A minibinder and its variants against a LYR domain protein

The target is a Complex 1 LYR protein domain-containing protein from Bilateria, possibly one domain of it: MSNPTLRFKVKQLYKTLLHLGKDYPKGAEYFRSHLHKAFVRQKDVTDVKEIEMLIVRGEFIVKELEALYMLKKYREMKKRYYDTKMKPLISDGKK

The starting design is a minibinder of 87 residues: MPSEEEERVFEELLRRVELLRKDPSAFDAYVRKQFNLMLLGGDEETLDMFYDMRLELLIAGGMSEEEAERLARRAKRIARRILKEES

Modelled complex:
């Protein structure tokens, strides 16, 4: 009847998305509300194929959020490196 | 601080953003694929979320806010058309 592996994946996916949503640009509550609506829209789905589609779509959103946060983190580190190492040397050329 | 895996992911994303900036038809195809994978049968809030993620990704990839907003709005229009065609 129910697939324990799929149930576990859906539960983990929801938890992962909630965690990643904490840093969402419009705020954690905005993301949580939207996530909740998306899962409620699919709540009555019991068909294995439809549940697998939900998992695929959710995993894609996870990858998109991870990529966004990674890209932001990396750009901030590169900006900070240039500001720390190069900018002071250029602007502090005198006593 | 970033691992080798993180740097590889970052460079791939930068390459993707540059390609999408230079090629409008590639941008439109990417948007259609991304929206179909993200959420099917969504509503206006789904379109707003899609817009937000495109905007932030483009800016993080080095695009100016003004250009990124223009492309994110284009992406939202494409996504809205997909929703109407599928409903």
């Amino acid at each position: 009847m129910s697939n324990p592996t799929l149930r576990f994946k859906v539960k983990q996916l929801y938890k992962t998305l909630l965690h990643l949503g904490k840093d969402y640009p419009k705020g954690a509550e905005y993301f949580r509300s939207h996530l909740h609506k998306a899962f409620v829209r699919q709540k009555d789905v019991t068909d294995v194929k439809e549940i697998e589609m939900l998992i695929v779509r959710g995993e894609f959103i996870v990858k998109e959020l991870e990529a966004l946060y990674m890209l932001k983190k990396y750009r901030e580190m590169k900006k900070r490196y240039y500001d720390t190492k190069m900018k002071p040397l250029i602007s502090d050329g005198k006593k | 601080m970033p691992s080798e895996e993180e740097e590889r992911v970052f460079e791939e994303l930068l390459r993707r953003v540059e390609l999408l900036r230079k090629d409008p038809s590639a941008f439109d195809a990417y948007v259609r694929k991304q929206f179909n994978l993200m959420l099917l049968g969504g509503d206006e809030e789904t379109l707003d979320m899609f817009y937000d993620m495109r905007l932030e990704l483009l800016i993080a990839g080095g695009m100016s806010e003004e250009e990124a907003e223009r492309l994110a709005r284009r992406a939202k229009r494409i996504a809205r058309r997909i929703l109407k065609e599928e409903s």

The site is mostly helical. In the starting complex, the binder's first helix lies against target Ala67, Leu71 and Tyr74, and its second against target Phe60 and Ile61. A loop leads to the third helix, which meets a mixed surface: the target's aromatic Tyr24 and Phe31, aliphatic Leu65 and Leu68, and charged Lys26, Lys37, Glu64 and Lys72.

All structures and outcomes here are computed predictions, untested by experiment. Each trial makes one or two replacements in the working design, the best-ranked binder up to that point, and is compared with it.

Trial 1 changes binder Met53 to Phe in the third helix, where methionine rests against target Glu64 and Leu65. The variant ranks worse. It has no reliably predicted placement on the target, so a poor fit of the rigid ring is only a conjecture.

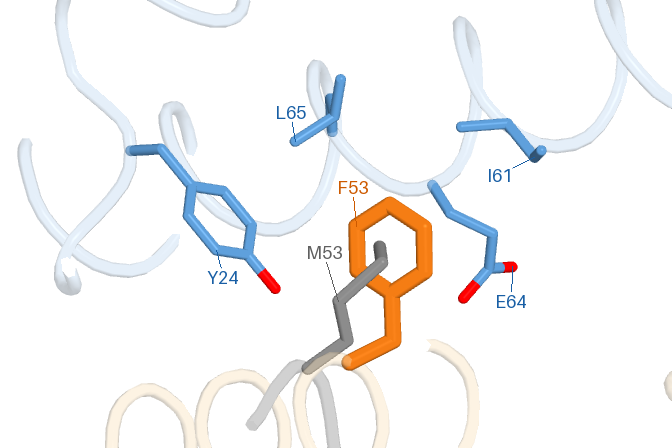
Met53 to Phe, with the old side chain gray, the new one orange, and target Tyr24, Ile61, Glu64 and Leu65 blue. In every panel, a dashed line is a polar contact in that particular model; some don't hold up in repeat predictions, and the text doesn't count them.

Trial 2 changes Leu39 to Ile in the binder's loop, where leucine grazes target Arg57. The replacement is predicted to be tolerated, without gain, and leucine stays. Isoleucine brushes several target residues, including Phe39, Leu54 and Ile61, probably too lightly to matter.

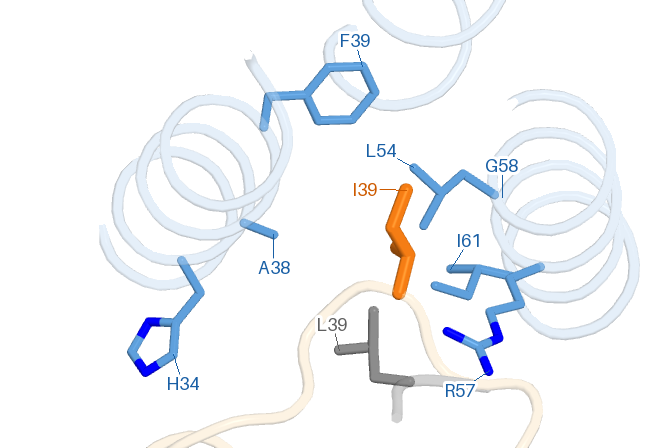
Leu39 to Ile, with target residues including Phe39, Leu54, Arg57 and Ile61.

Trial 3 combines binder Phe10 to Ile, in the first helix, with Thr46 to Lys, in the third. Phenylalanine lies against target Leu71 and Tyr74, while threonine just reaches target His34 and Arg41. The result is a large predicted gain, and both replacements are kept. Ile10 meets target Met70 and Tyr74, whereas Lys46 finds no lasting partner. Binder Leu40 gains target Phe31 and Leu35, and binder Asp43 loses its salt bridge to target Arg41. Better nonpolar packing may be responsible, but this trial cannot separate the two replacements.

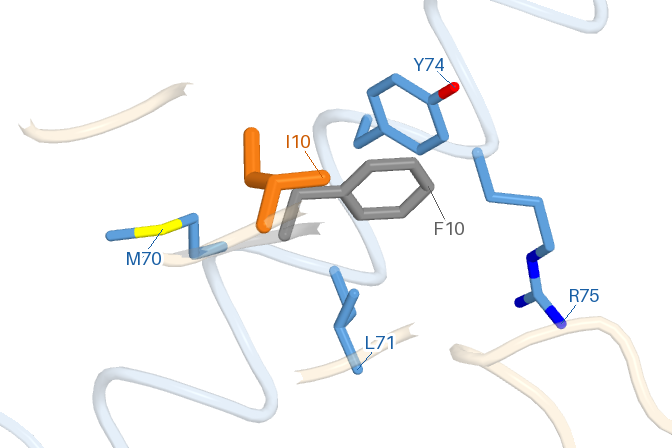
Phe10 to Ile, with target Met70, Leu71, Tyr74 and Arg75.

Trial 4 changes binder Asp43 to Gly, at a loop position now lacking any persistent contact. The variant ranks better and becomes the working design. Glycine has no regular partner either, but binder Leu39 settles against target Ala38, Phe39 and Leu54, while binder Met38 and Met49 lose some packing. Glycine allows backbone angles that other residues resist, which may help the loop sit differently.

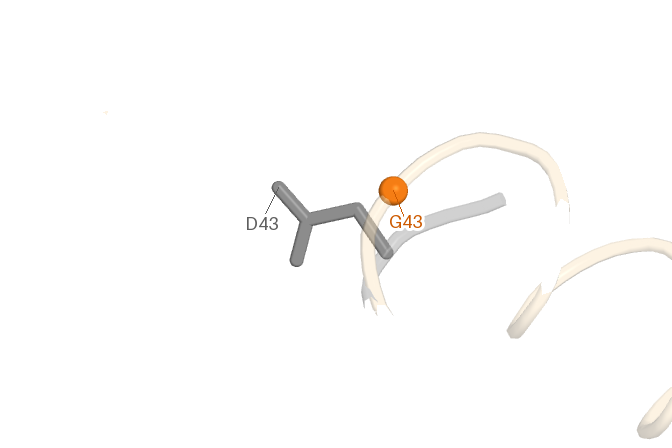
Asp43 to Gly, with no target residue near enough to show.

Trial 5 changes Ala60 to Ile in the binder's third helix, where alanine touches target Leu71. This is predicted to destabilize the complex severely. Isoleucine reaches target Leu68, Leu71, Lys72 and Arg75, with a backbone hydrogen bond to the last, yet distant binder Leu39 loses much of its packing. The bulkier group may shift the whole binder, so added local contact need not mean a better fit.

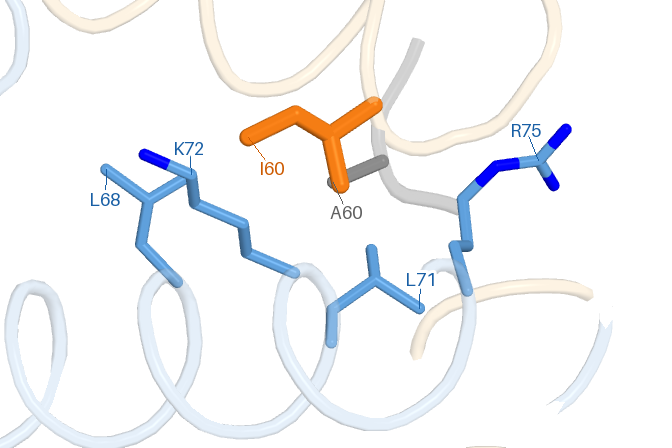
Ala60 to Ile among target Leu68, Leu71, Lys72 and Arg75.

Trial 6 changes Gln34 to Phe in the binder's second helix. Glutamine leans on target Phe60 and hydrogen bonds to target Glu64. A predicted loss follows. The ring touches both residues but cannot supply the hydrogen bond, and probably makes a poor neighbor for the carboxylate.

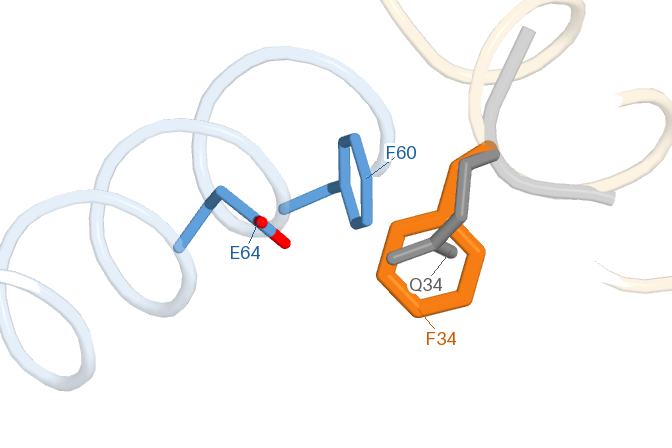
Gln34 to Phe beside target Phe60 and Glu64.

Trial 7 changes binder Leu39 to Tyr. By now the leucine sits among target Ala38, Phe39, Leu54, Arg57 and Ile61. The variant is a far poorer predicted binder. Tyrosine only skims target Arg57, and binder Leu40 loses target Phe31, Leu35 and Ile61, suggesting that the broad, stiff ring dislodges the loop.

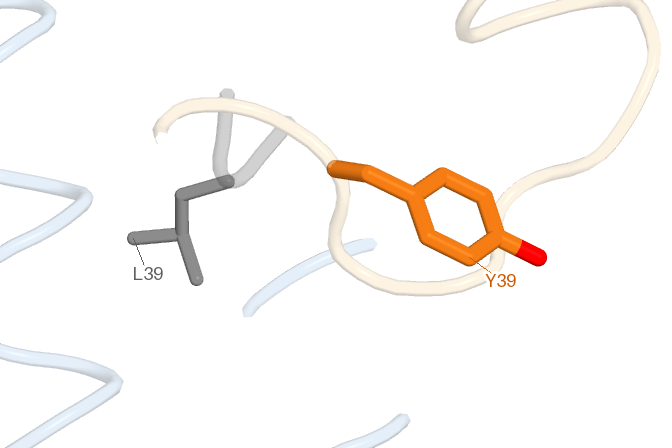
Leu39 to Tyr, with the old binder laid onto the new pose and no target residue close enough to draw.

Trial 8 changes binder Leu37 to Asp, where the second helix presses leucine against target Phe60. The replacement is predicted to be highly damaging. Aspartate makes only glancing contact with target Arg57 and Phe60. A short, charged group is presumably a poor cover for the aromatic ring, even with an arginine nearby.

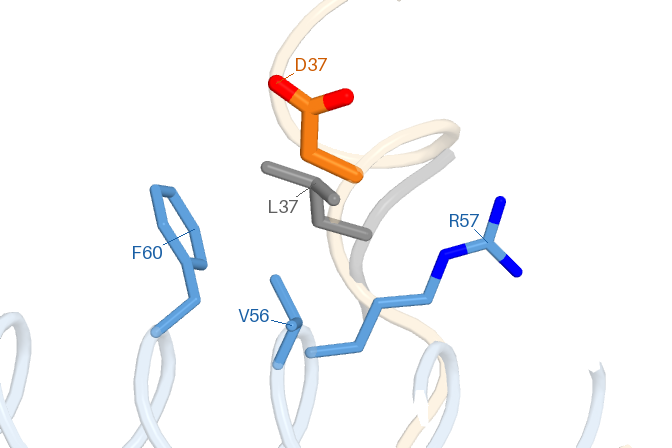
Leu37 to Asp near target Val56, Arg57 and Phe60.

Trial 9 changes Asp52 to Asn in the binder's third helix, where aspartate forms a salt bridge with target Lys26. The ranking hardly moves, and aspartate stays. Asparagine keeps only faint contact with the lysine, so the bridge seems to contribute little here, as is common for charge pairs exposed to water.

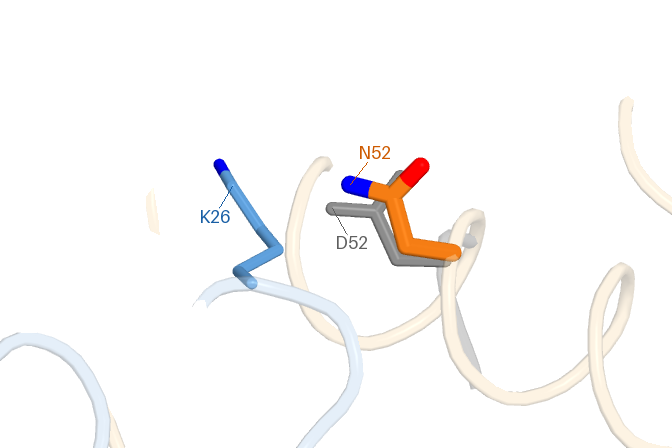
Asp52 to Asn beside target Lys26.

Trial 10 changes binder Lys46 to Thr, restoring the starting residue where lysine has no consistent target contact. This is predicted to be advantageous and is carried forward. Threonine also lacks a steady partner, so the effect appears indirect: binder Glu6 gains target Met70 and binder Met38 gains target Phe60 and Ile61, while binder Pro2 and Leu39 lose contacts. The result points to Ile10 as the likely source of the gain in trial 3.

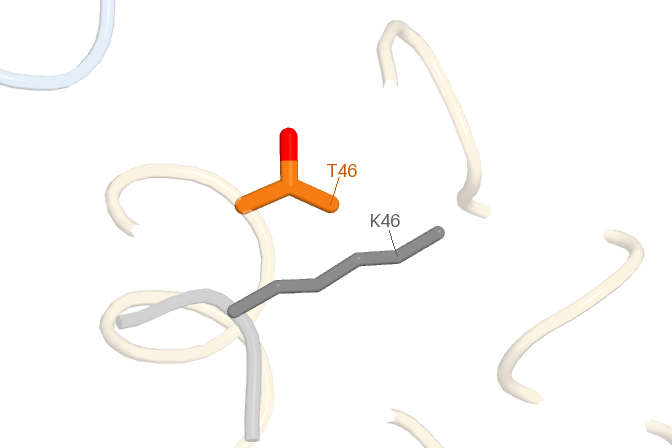
Lys46 to Thr, with no target residue within drawing distance.

Trial 11 changes Glu44 to Asp early in the binder's third helix, where glutamate scarcely reaches target Arg41. The prediction is essentially unchanged, and glutamate is retained. Aspartate has the same charge and the same marginal contact, which probably explains the indifference.

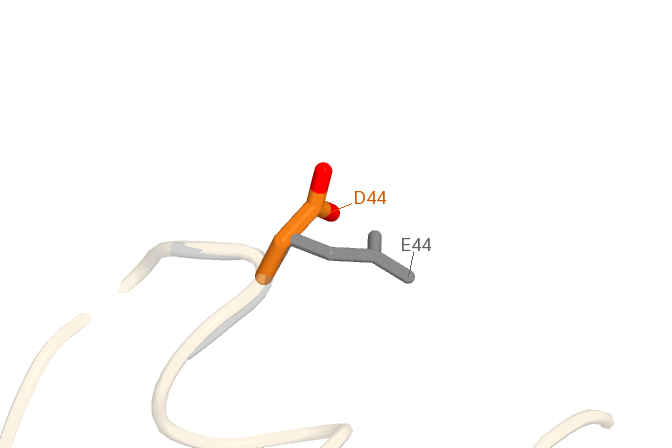
Glu44 to Asp, with no target residue close enough to appear.

Trial 12 pairs binder Leu37 to Phe with Gly43 to Trp. Leucine rests on target Phe60, and glycine lightly touches target Arg41. The pair ranks far worse. The new phenylalanine meets target Val56 and Phe60, and the tryptophan meets target Ala38, which binder Glu45 loses. Hydrogen bonds from binder Leu40 and Asp48 to target Gln42 and His34, respectively, disappear. Crowding is plausible, though neither ring can be blamed alone.

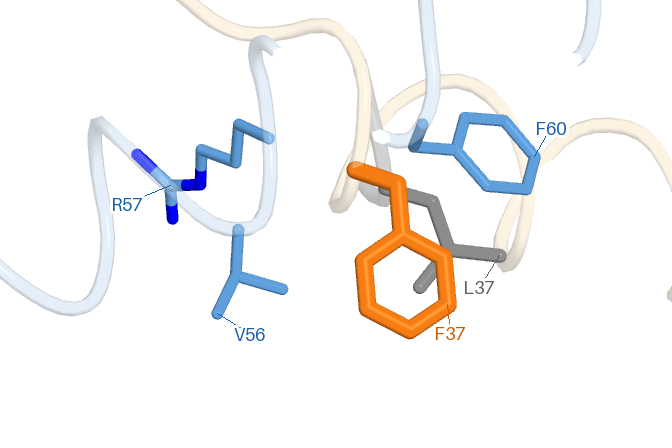
Leu37 to Phe, with target Val56, Arg57 and Phe60.

Trial 13 changes Glu45 to Gln in the binder's third helix. Glutamate lies along target His34, Lys37 and Ala38 and forms a salt bridge with target Arg41. The predicted loss is large. Glutamine retains only target His34, and binder Asp48 loses its hold on that histidine. Since the two side chains are nearly the same size, the negative charge probably anchors this region.

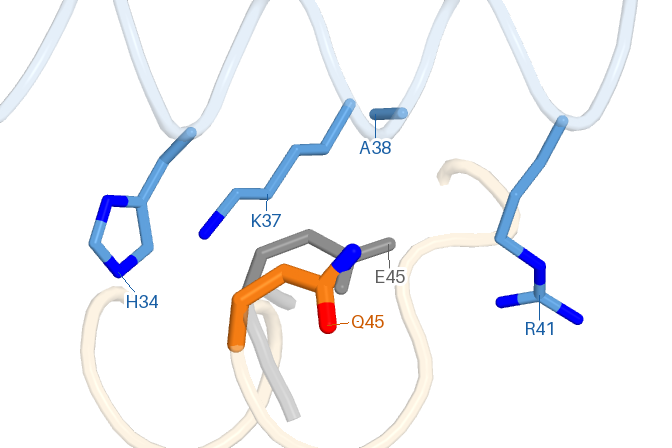
Glu45 to Gln, with target His34, Lys37, Ala38 and Arg41.

Trial 14 combines binder Pro2 to Arg with Ile10 to Glu. Proline, near the chain's start, grazes target Met77, and isoleucine contacts target Met70 and Tyr74. The variant is a poorer predicted binder. Both new residues touch target Tyr74, and the glutamate also meets target Leu71. Placing charge against this largely nonpolar patch may be costly, but the two effects are not separated.

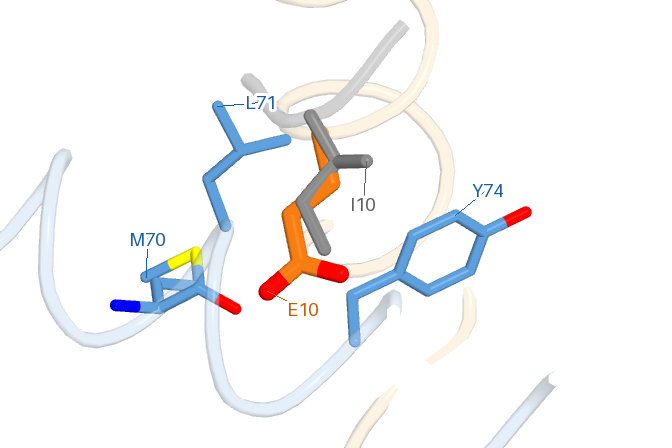
Ile10 to Glu near target Met70, Leu71 and Tyr74.

Trial 15 changes binder Leu37 to Ala, again opposite target Phe60. This is predicted to destabilize the complex. Alanine still touches the ring, but its single methyl group presumably buries less of it than leucine does.

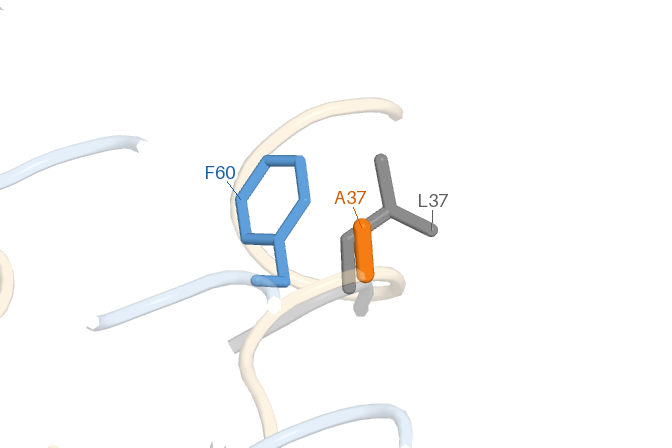
Leu37 to Ala beside target Phe60.

Trial 16 changes Leu13 to Phe in the binder's first helix, where leucine fits against target Ala67 and Leu71. It ranks worse. Phenylalanine keeps only target Leu71, which binder Leu14 no longer reaches. Although contacts appear elsewhere, the ring seems to disturb the close fit of the helices.

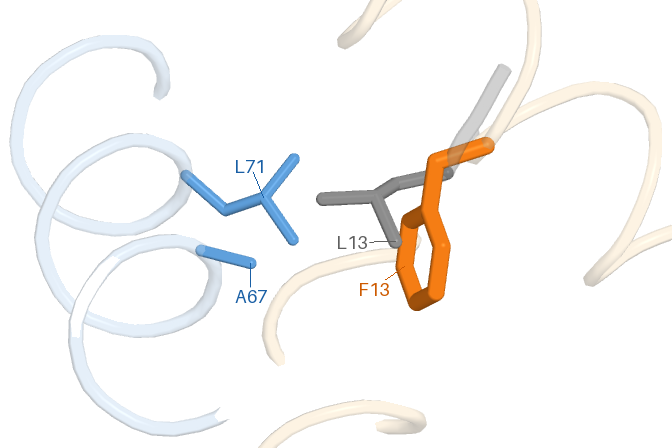
Leu13 to Phe, with target Ala67 and Leu71.

Trial 17 changes binder Leu39 to Arg. At this stage the leucine's contact is a backbone hydrogen bond to target Arg57. The variant is a better predicted binder and becomes the working design. Arg39 lies against target Arg57 despite their like charges, while binder Leu40 loses contact with target Gln42 and Arg57. Arginines can stack, and a flexible chain may fit where tyrosine does not, but the contacts do not clearly explain the gain.

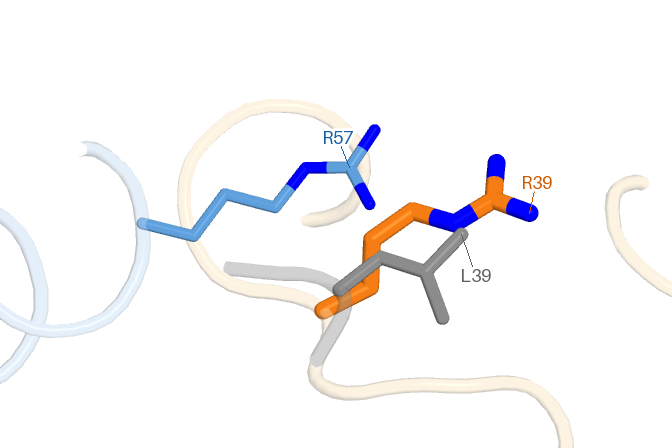
Leu39 to Arg beside target Arg57.

Trial 18 changes binder Ala60 to Val. Alanine touches target Leu71 and makes a backbone hydrogen bond to target Arg75. The replacement is predicted to be neutral, and alanine stays. Valine preserves both contacts and adds target Lys72. One carbon smaller than isoleucine, it apparently fits the available room.

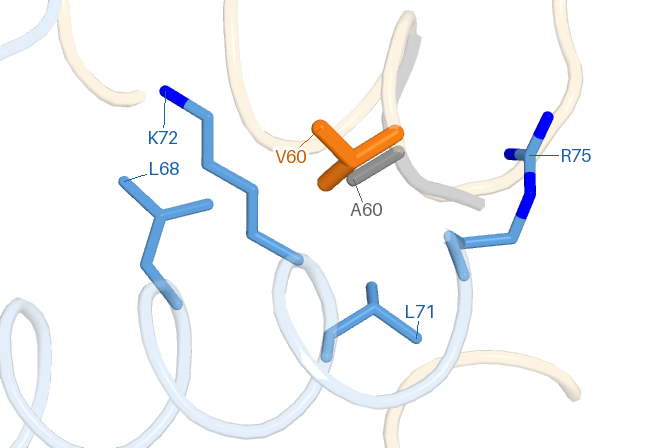
Ala60 to Val among target Leu68, Leu71, Lys72 and Arg75.

Trial 19 pairs Asp52 to Phe with Glu56 to Tyr in the binder's third helix. Aspartate hydrogen bonds to target Tyr24 and Tyr30 and pairs with target Lys26; glutamate lies on target Pro25 and Leu68 and pairs with target Lys72. Together the replacements are predicted to be very damaging. The phenylalanine touches target Lys26 and Tyr30, and the tyrosine target Tyr24, Pro25, Lys26 and Leu68. This packing probably cannot repay the lost salt bridges and hydrogen bonds, though either replacement could dominate.

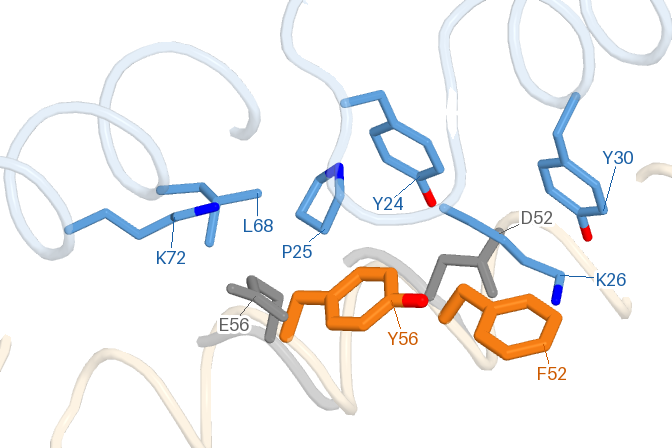
Asp52 to Phe and Glu56 to Tyr, with target Tyr24, Pro25, Lys26, Tyr30, Leu68 and Lys72.

The best design overall comes from trial 17 and carries Phe10 to Ile, Leu39 to Arg and Asp43 to Gly. It ranks far better than the start, with a confidently predicted interface. Its sequence is: MPSEEEERVIEELLRRVELLRKDPSAFDAYVRKQFNLMRLGGGEETLDMFYDMRLELLIAGGMSEEEAERLARRAKRIARRILKEES

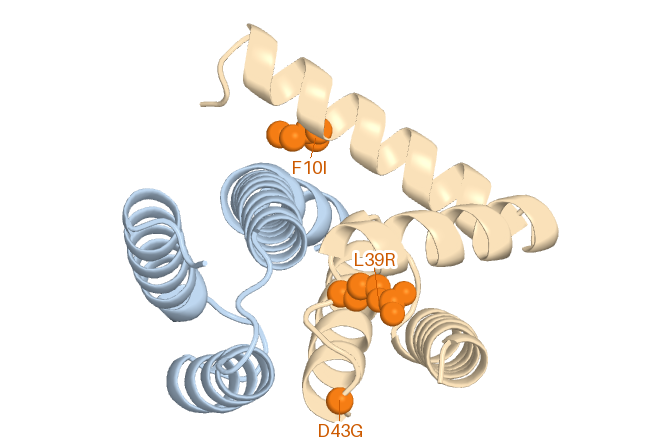
The final complex, with the target pale blue, the binder pale orange and side chains that differ from the start as orange spheres.

Against this target, the predictions favor aliphatic side chains of moderate size on the nonpolar patches: binder Ile10 on target Met70 and Tyr74, binder Leu13 on target Ala67 and Leu71, binder Leu37 on target Phe60, and binder Met53 on target Ile61 and Leu65. Binder position 60 does best small, as alanine or valine.

Around this packing they favor matched polar groups, most clearly binder Glu45 opposite target Arg41, along with binder Gln34 opposite target Glu64. Acids at binder positions 52 and 56 suit target Lys26 and Lys72, although asparagine is tolerated at 52. In the binder's loop, they prefer arginine at 39 and glycine at 43, with threonine over lysine at nearby 46.

The predictions argue against phenylalanine at binder positions 13, 34 and 53, tyrosine at 39, isoleucine at 60, and paired aromatics at 37 and 43 or at 52 and 56. They also disfavor a small or acidic residue at 37 and the loss of charge at 45.